Side-chain replacements in a minibinder against a 6-pyruvoyl tetrahydropterin synthase family protein

A site built largely from strands poses a double chemical problem: its exposed backbone needs hydrogen-bond partners, and its nonpolar side chains need cover that also accommodates the charges nearby. The target here is a 6-pyruvoyl tetrahydropterin synthase family protein from a Thermoplasmatota archaeon. All structures, and every rise or fall in binding, come from computation and have not been checked by experiment.

Target sequence: MNSIRLELDGWEKSITFSACHILPGHEKCGRMHGHNYAIHLRIEGEPKGKGVVYDFVPIKTKLKEIAERFDHGVLIPAGSENVNIKEDEVLFEIEEDRYIFPKTDSIIMDLERTTAEYLAKYILEKIIEEMRFPDNIKAVEIGVDESRGQGAWARRELDE

Starting binder sequence: GDDDDDYFILYVWFDDDGNLYAEAEAANKRVEFDVDGDEVTIRVYDDDDDDDDYFLSLTASRIK

A model of the two together, with the target as the first chain:
């Protein structure tokens, strides 16, 4: 019971982005709509030597870069049956409705839905693939809020 | 790799009485610590000109 949580609140430091999406099958979210999102980080570690030790510059920089990449975009789930990615545009079809987006406005993501849960997992996977964590760090969590107090978290336990 | 750019290394531990402590090693940053109960808030500001641009705000707490 000697673990420490370090938490970065994305609302407090403008790790935020404005984006829009469509969630097929949802009554209200099945229409095109947008959110102001925030990305949160939790790092959990067990103290060794001088405690839990971590350099927050690289991970903050990376989270900020991710937020900037999504900002002012249309979040497009490449794994969705509703999505057809063409040379210059993205077609999103739901029953009889067609949405056509410039490819340059589209944030094409290798995932099946753009719910907060899927976005959190997507961002977490990017962080785990691209960042290094010293041995004293035991878990990493990414939170994605669609508004203050409304979001989802994804967690990865680090080996050892 | 070989740059001497910005860094902010946070050290967090418990003393013998179970109190939470934090220290930082930072480049081009000003760091403030605020203890409130069992939580430590760490605010990090860029060492930038006269602008009041802060880099990040963190909380450290015990997990039971």
């Amino acid at each position: 019971m000697n673990s420490i949580r370090l938490e970065l609140d994305g609302w407090e430091k403008s790790i935020t982005f404005s984006a829009c999406h469509i969630l097929p099958g949802h009554e209200k979210c099945g229409r095109m709509h947008g959110h102001n999102y925030a990305i949160h980080l939790r790092i959990e570690g067990e103290p060794k030597g001088k405690g839990v030790v971590y350099d927050f510059v690289p991970i903050k920089t990376k989270l900020k870069e991710i937020a900037e990449r999504f900002d002012h975009g249309v979040l497009i789930p490449a794994g969705s049956e509703n999505v057809n990615i063409k040379e210059d545009e993205v077609l999103f079809e739901i029953e009889e409705d067609r949405y056509i987006f410039p490819k340059t406005d589209s944030i094409i993501m290798d995932l099946e839905r753009t719910t907060a849960e899927y976005l959190a997992k997507y961002i977490l996977e990017k962080i785990i693939e691209e960042m290094r964590f010293p041995d004293n760090i035991k878990a990493v969590e990414i939170g994605v809020d669609e508004s203050r107090g409304q979001g989802a978290w994804a967690r990865r336990e680090l080996d050892e | 790799g070989d740059d001497d750019d910005d860094y902010f290394i946070l050290y967090v531990w418990f003393d013998d009485d179970g109190n939470l402590y934090a220290e930082a090693e930072a480049a081009n940053k000003r760091v403030e610590f605020d203890v409130d109960g069992d939580e430590v808030t760490i605010r990090v500001y860029d060492d930038d000109d006269d602008d009041d641009d802060y880099f990040l705000s963190l909380t450290a707490s015990r997990i039971k």

In the 64-residue binder, strand 1 pairs with the backbone around target residues 52 to 56, and strand 5 with target residues 3 to 7. Replacements always refer to the binder. Each design is made from and compared with the working design, the best so far, initially the starting sequence.

1. With F14V and L58I, computed binding is essentially unchanged. In strand 1, the binder's Phe14 reaches target Asn2, Ile4 and Pro47, while valine reaches only Ile4. In strand 5, Ile58 trades target Leu8 for Leu6 and keeps Phe56. Binder Tyr54 gains a hydrogen bond to target Glu12, so gains and losses may cancel. Neither replacement is kept.

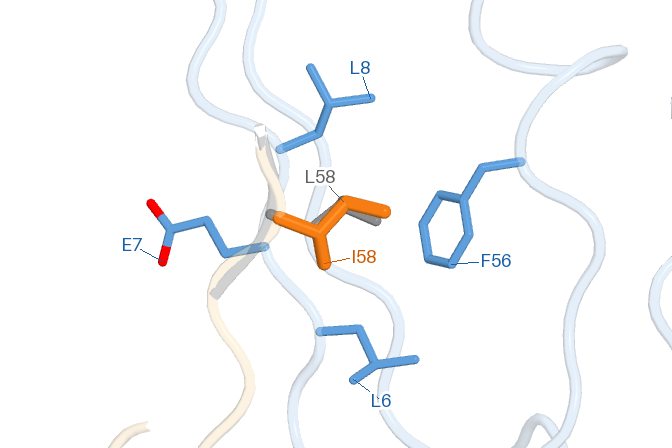
L58I beside target Leu6, Glu7, Leu8 and Phe56, with the old side chain gray, the new one orange and target residues blue. Here and below, any dashes link polar atoms that lie close in one sampled model; the text counts only contacts that most of the models share.

2. The design carrying Y11W and A60M comes out behind in the prediction. The binder's strand 1 tryptophan keeps target Lys50 but exchanges Val53 for Gly51 and Val52, and its strand 5 methionine reaches target Ile4 and Leu6. Binder Val12 loses its backbone hydrogen bond to target Val52, while Leu10 gains one to Val53. The added bulk may distort the strand pairing, and both replacements are dropped.

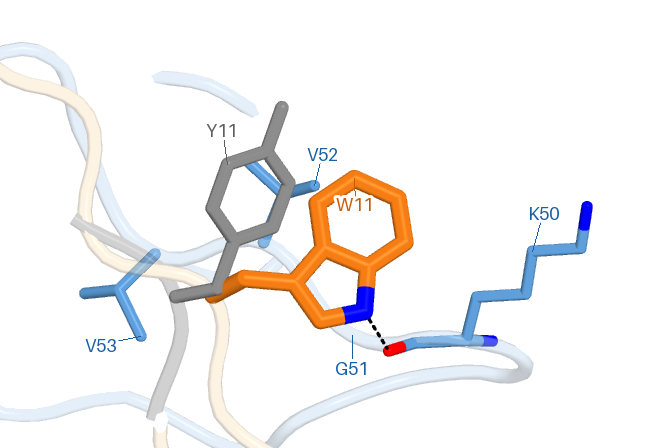
Y11W with target Lys50, Gly51, Val52 and Val53.

3. Combining V12A with L58I is predicted to be advantageous. The binder's Ala12 gives up target Leu6 but retains Ile4 and the backbone bond to Val52, while Ile58 moves from target Leu8 to Leu6. Since L58I brings no net gain in design 1, the smaller residue at 12 may be what lets the strands settle, though neither is tested alone. This becomes the working design.

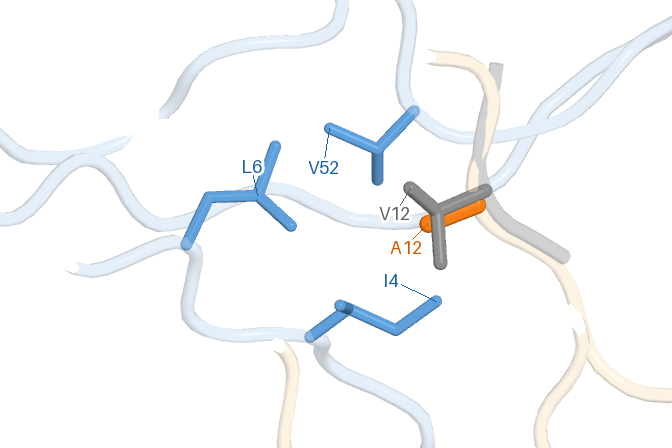
V12A with target Ile4, Leu6 and Val52.

4. After Y7V and S61Q, computed binding goes down. Binder loop position 7 only grazes target Asp55 and Val57 with either side chain. Binder Gln61 keeps the backbone bond to target Arg5 and adds side-chain contact with it. These contacts do not explain the loss, and the pair is discarded.

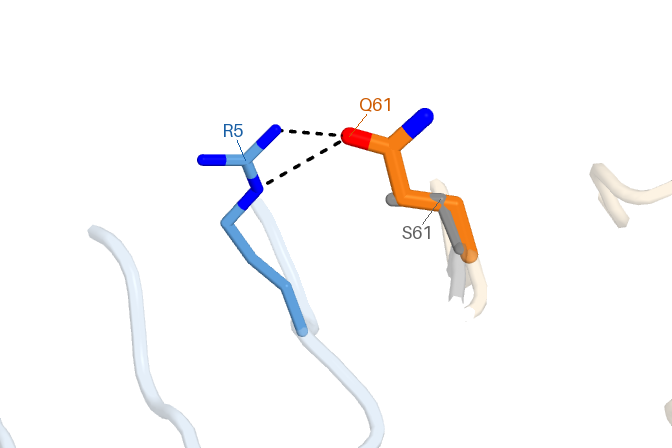
S61Q next to target Arg5.

5. F8Q, F14D and L56V together bring a large predicted loss. No reliable placement of the binder emerges, so new contacts cannot be described. Previously, binder Phe8 lies against target Phe56, Phe14 against Ile4 and Pro47, and Leu56 against Leu8, Phe56 and Lys60. Polar or shorter side chains plausibly strip away too much nonpolar cover at once. None is retained.

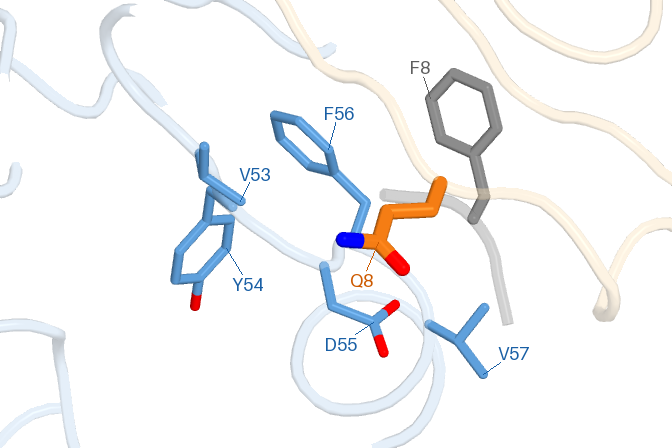
F8Q with target Val53, Tyr54, Asp55, Phe56 and Val57.

6. The set I9E, A12S and S61Q is predicted to destabilize the complex severely. The modelled arrangement is too uncertain to interpret. Binder Ile9 normally touches target Asp55, which a glutamate could repel, and serine at 12 would put a hydroxyl beside the target's nonpolar Ile4. S61Q also features in the loss in design 4, so the cause stays open. The working design stands.

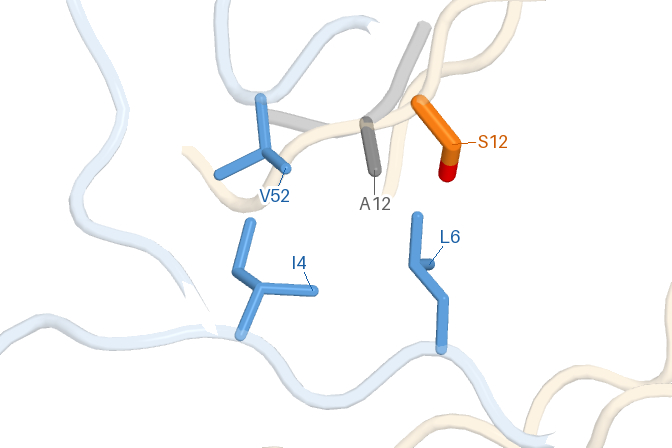
A12S, with the variant laid onto the earlier design's pose, near target Ile4, Leu6 and Val52.

7. L56M and S61T are predicted to be tolerated. In strand 5, the binder's Met56 meets target Leu8, Phe56 and Lys60 just as leucine does, and Thr61 preserves the backbone bond to target Arg5. Binder Phe55 slips off target Val57. Similar chemistry appears to do a similar job, and the pair is not adopted.

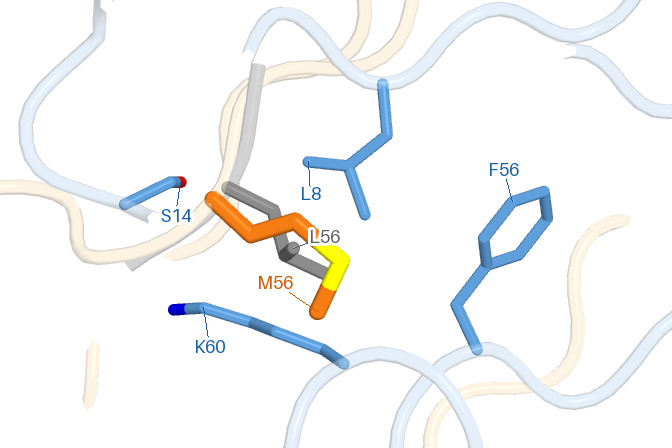
L56M among target Leu8, Ser14, Phe56 and Lys60.

8. Y11K with A60T gives a predicted loss. The binder's Tyr11 rests against target Lys50 and Val53, but lysine holds only Val53, perhaps because like charges repel. Binder Thr60 makes firmer contact with target Leu6 than alanine does. As in design 2, positions 11 and 60 change together, so their effects cannot be separated. Both revert.

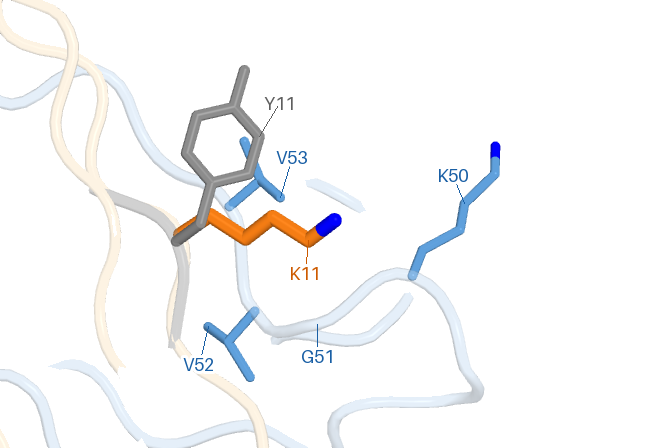
Y11K with target Lys50, Gly51, Val52 and Val53.

9. Computed binding goes down with L10F and S57V. The binder's Phe10 keeps target Phe56 and the backbone bond to Tyr54, but both it and binder Ile58 lose target Leu6. Binder Val57 adds a backbone bond to target Asp9 and a contact with Glu12. The ring may fit poorly between the target's strands, outweighing those additions. Neither is carried forward.

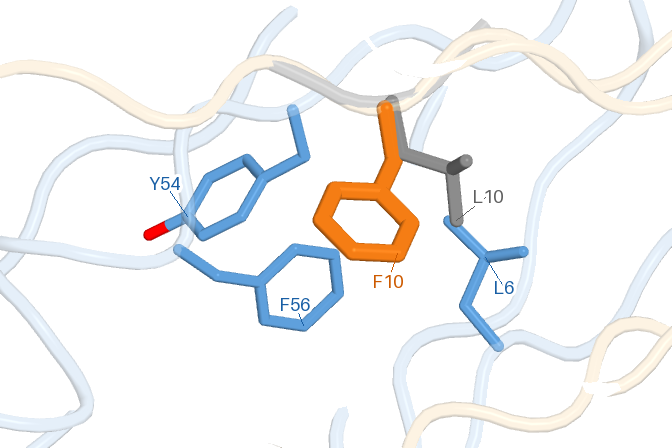
L10F with target Leu6, Tyr54 and Phe56.

10. F8V and F55Y leave the prediction about level. The binder's Val8 shifts its side-chain contact from target Phe56 to Val57 while preserving backbone bonds to Asp55 and Phe56, so a ring seems dispensable here. In strand 5, Tyr55 reproduces phenylalanine's contacts with target Val57 and Lys60. The working design is unchanged.

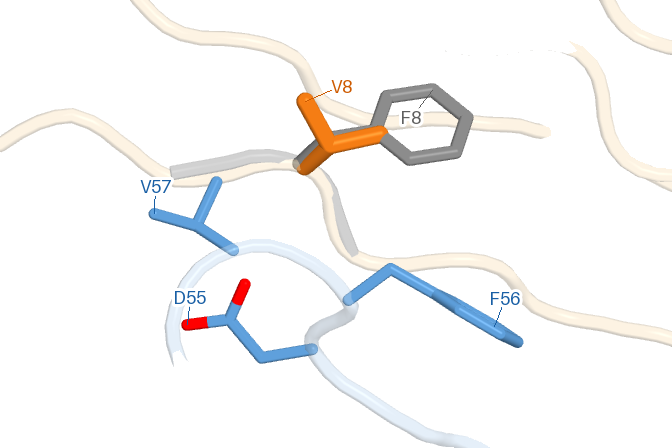
F8V beside target Asp55, Phe56 and Val57.

11. The pair I9Q and F55D is predicted to be damaging. Binder Gln9 touches target Val53 instead of Asp55. Binder Asp55 keeps the backbone hydrogen bond to target Lys60 but loses the ring's contact with Val57 and Lys60, and forms no salt bridge. This lysine may be better served by nonpolar cover than by an opposite charge, although I9Q could also contribute. Both are set aside.

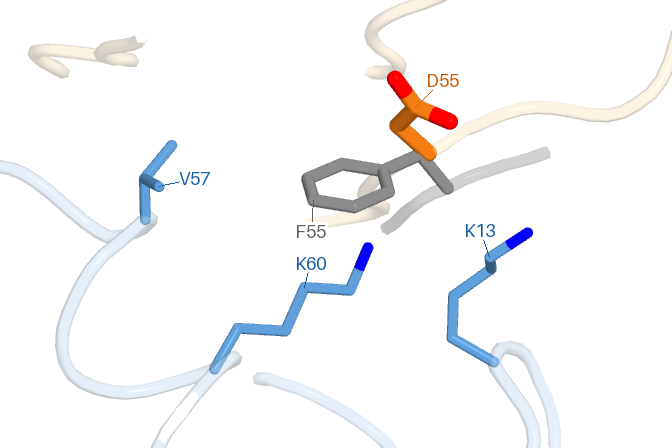
F55D near target Lys13, Val57 and Lys60.

12. With L10M and A12P, the design comes out far behind in the prediction. Its position on the target cannot be modelled with confidence. Binder Leu10 and Ala12 normally pair with the backbone of target Tyr54 and Val52. Proline lacks an amide hydrogen and bends strands, making it a plausible cause, though methionine may share responsibility. Neither is kept.

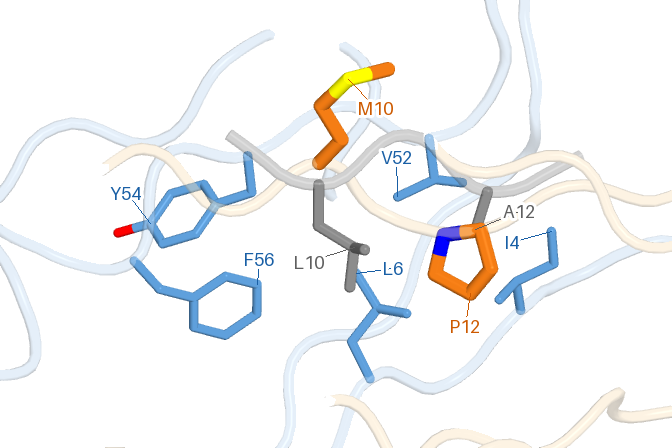
L10M and A12P, with the variant laid onto the earlier design's pose, near target Ile4, Leu6, Val52, Tyr54 and Phe56.

13. For L10M with L56R, computed binding goes down sharply. Again no dependable complex is obtained. Both binder leucines normally touch target Phe56, and arginine at 56 would bring a positive charge to that nonpolar patch, beside target Lys60. L10M is common to this loss and the preceding one but never appears alone. The working design stays.

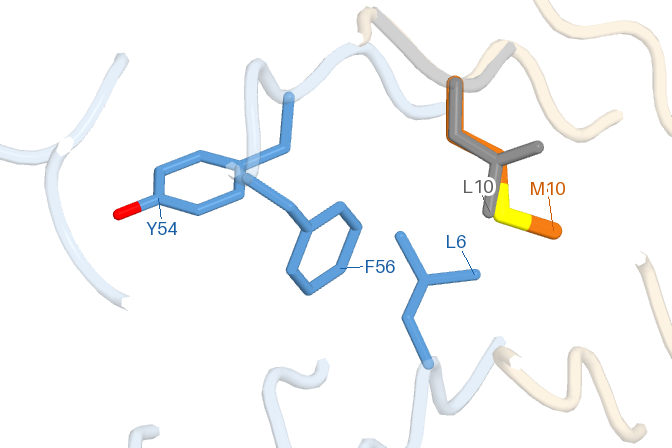
L10M with target Leu6, Tyr54 and Phe56.

14. L20F, D53N and F55Y are predicted to destabilize the complex greatly. In strand 2, binder Leu20 touches target Ile4, whereas phenylalanine finds no lasting contact. In a binder loop, Asn53 reduces a salt bridge with target Lys13 to a hydrogen bond. Binder Tyr55 keeps the old contacts and is tolerated in design 10, which points toward the other replacements. All three are dropped.

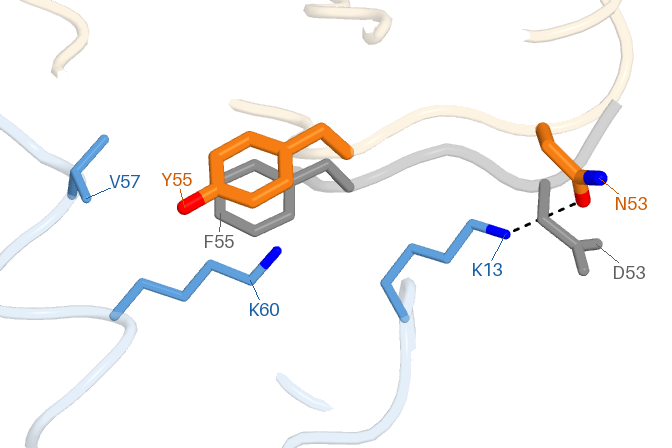
F55Y and D53N with target Lys13, Val57 and Lys60.

15. With F8V and L10V, computed binding goes up. Binder Val8 again moves from target Phe56 to Val57, while Val10 retains target Leu6 and Phe56, and their backbone bonds persist. F8V gives no net gain in design 10, suggesting a role for Val10, whose compact, branched side chain suits a strand and may ease the fit. Both enter the working design.

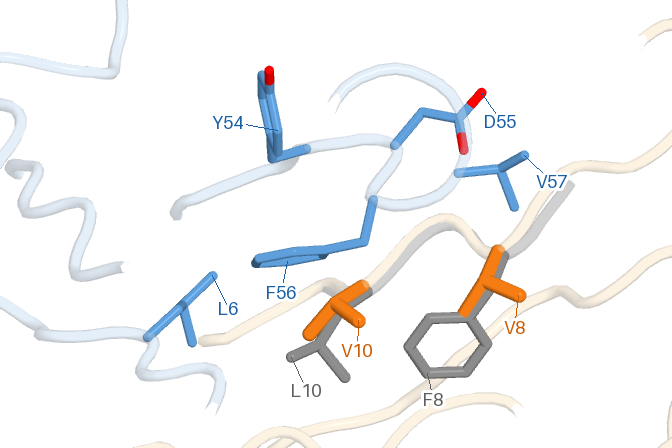
L10V and F8V with target Leu6, Tyr54, Asp55, Phe56 and Val57.

16. F55Y, I63L and K64N yield a predicted gain. Binder Phe55, which now touches only target Val57, gives way to a tyrosine that lies against Lys60 and bonds to it through the backbone. Binder Leu63 keeps isoleucine's contacts with target Ser3, Ile4, Arg5 and Glu44, and terminal position 64 still only brushes Met1. Elsewhere, binder Ser57 gains a backbone bond to target Asp9, while Leu56 loses target Phe56 and Ile58 loses Leu6. Longer strand pairing may explain the gain, but no single replacement can be credited. All three are carried forward.

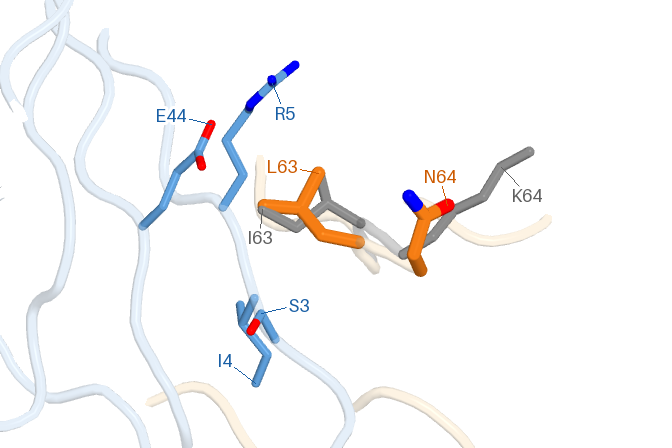
I63L and K64N with target Ser3, Ile4, Arg5 and Glu44.

17. L56M, S61T and R62K make little difference to computed binding. Along the binder's strand 5, Met56 adds target Phe56 and Val57 to leucine's partners, Thr61 keeps the backbone bond to Arg5, and Lys62 reaches Asn2 where arginine only skims Ser3. The extra contact brings no evident benefit, and the set is not adopted.

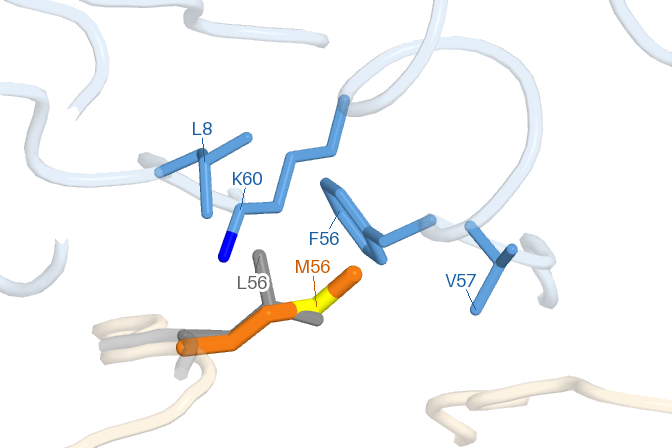
L56M among target Leu8, Phe56, Val57 and Lys60.

18. F14V with L56M is predicted to be roughly neutral. Binder Val14 loses target Asn2 and Ser3, keeps Ile4 and Pro47, and gains a backbone bond to Pro47. Met56 broadens its contacts as before, but binder Tyr11 leaves target Lys50 and Leu63 leaves Ile4. These changes may offset one another, and the working design remains.

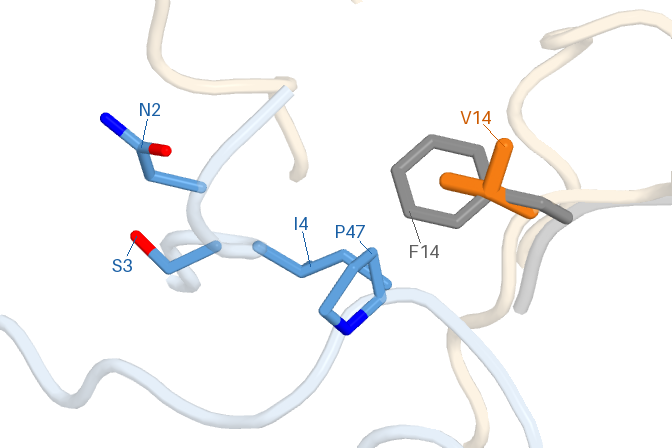
F14V with target Asn2, Ser3, Ile4 and Pro47.

Design 16 is the best overall, carrying F8V, L10V, V12A, F55Y, L58I, I63L and K64N. It comes out far ahead of the start in the prediction, with a confidently modelled interface.

Final binder sequence: GDDDDDYVIVYAWFDDDGNLYAEAEAANKRVEFDVDGDEVTIRVYDDDDDDDDYYLSITASRLN

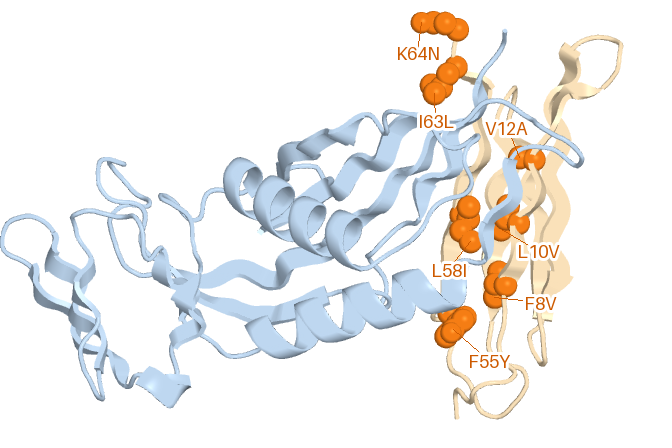
The whole final complex, with the target pale blue, the binder pale orange and side chains that differ from the start shown as orange spheres.

For this target, the predictions favor intact backbone pairing on both sides of a nonpolar patch. Binder positions 8, 10 and 12 pair with target Phe56, Tyr54 and Val52, while 57, 59, 61 and 63 pair with target Asp9, Glu7, Arg5 and Ser3. Compact nonpolar residues are preferred in the binder's strand 1, with valine at 8 and 10 and alanine at 12. Nonpolar side chains at binder positions 14, 20, 56, 58 and 63 complete the cover of target Ile4, Leu8 and Phe56, with valine tolerated at 14 and methionine at 56. At the rim, the predictions favor binder tyrosines at 11 and 55 against target Lys50 and Lys60, and an aspartate at 53 facing target Lys13.

Because replacements come in groups, the cautions are inferences. The predictions disfavor bulkier residues at binder positions 10, 20 and 60, proline in a pairing strand, polar or charged groups on the nonpolar patch, and like charges beside target Lys50, Asp55 or Lys60. Additional contact alone is no assurance of a predicted gain.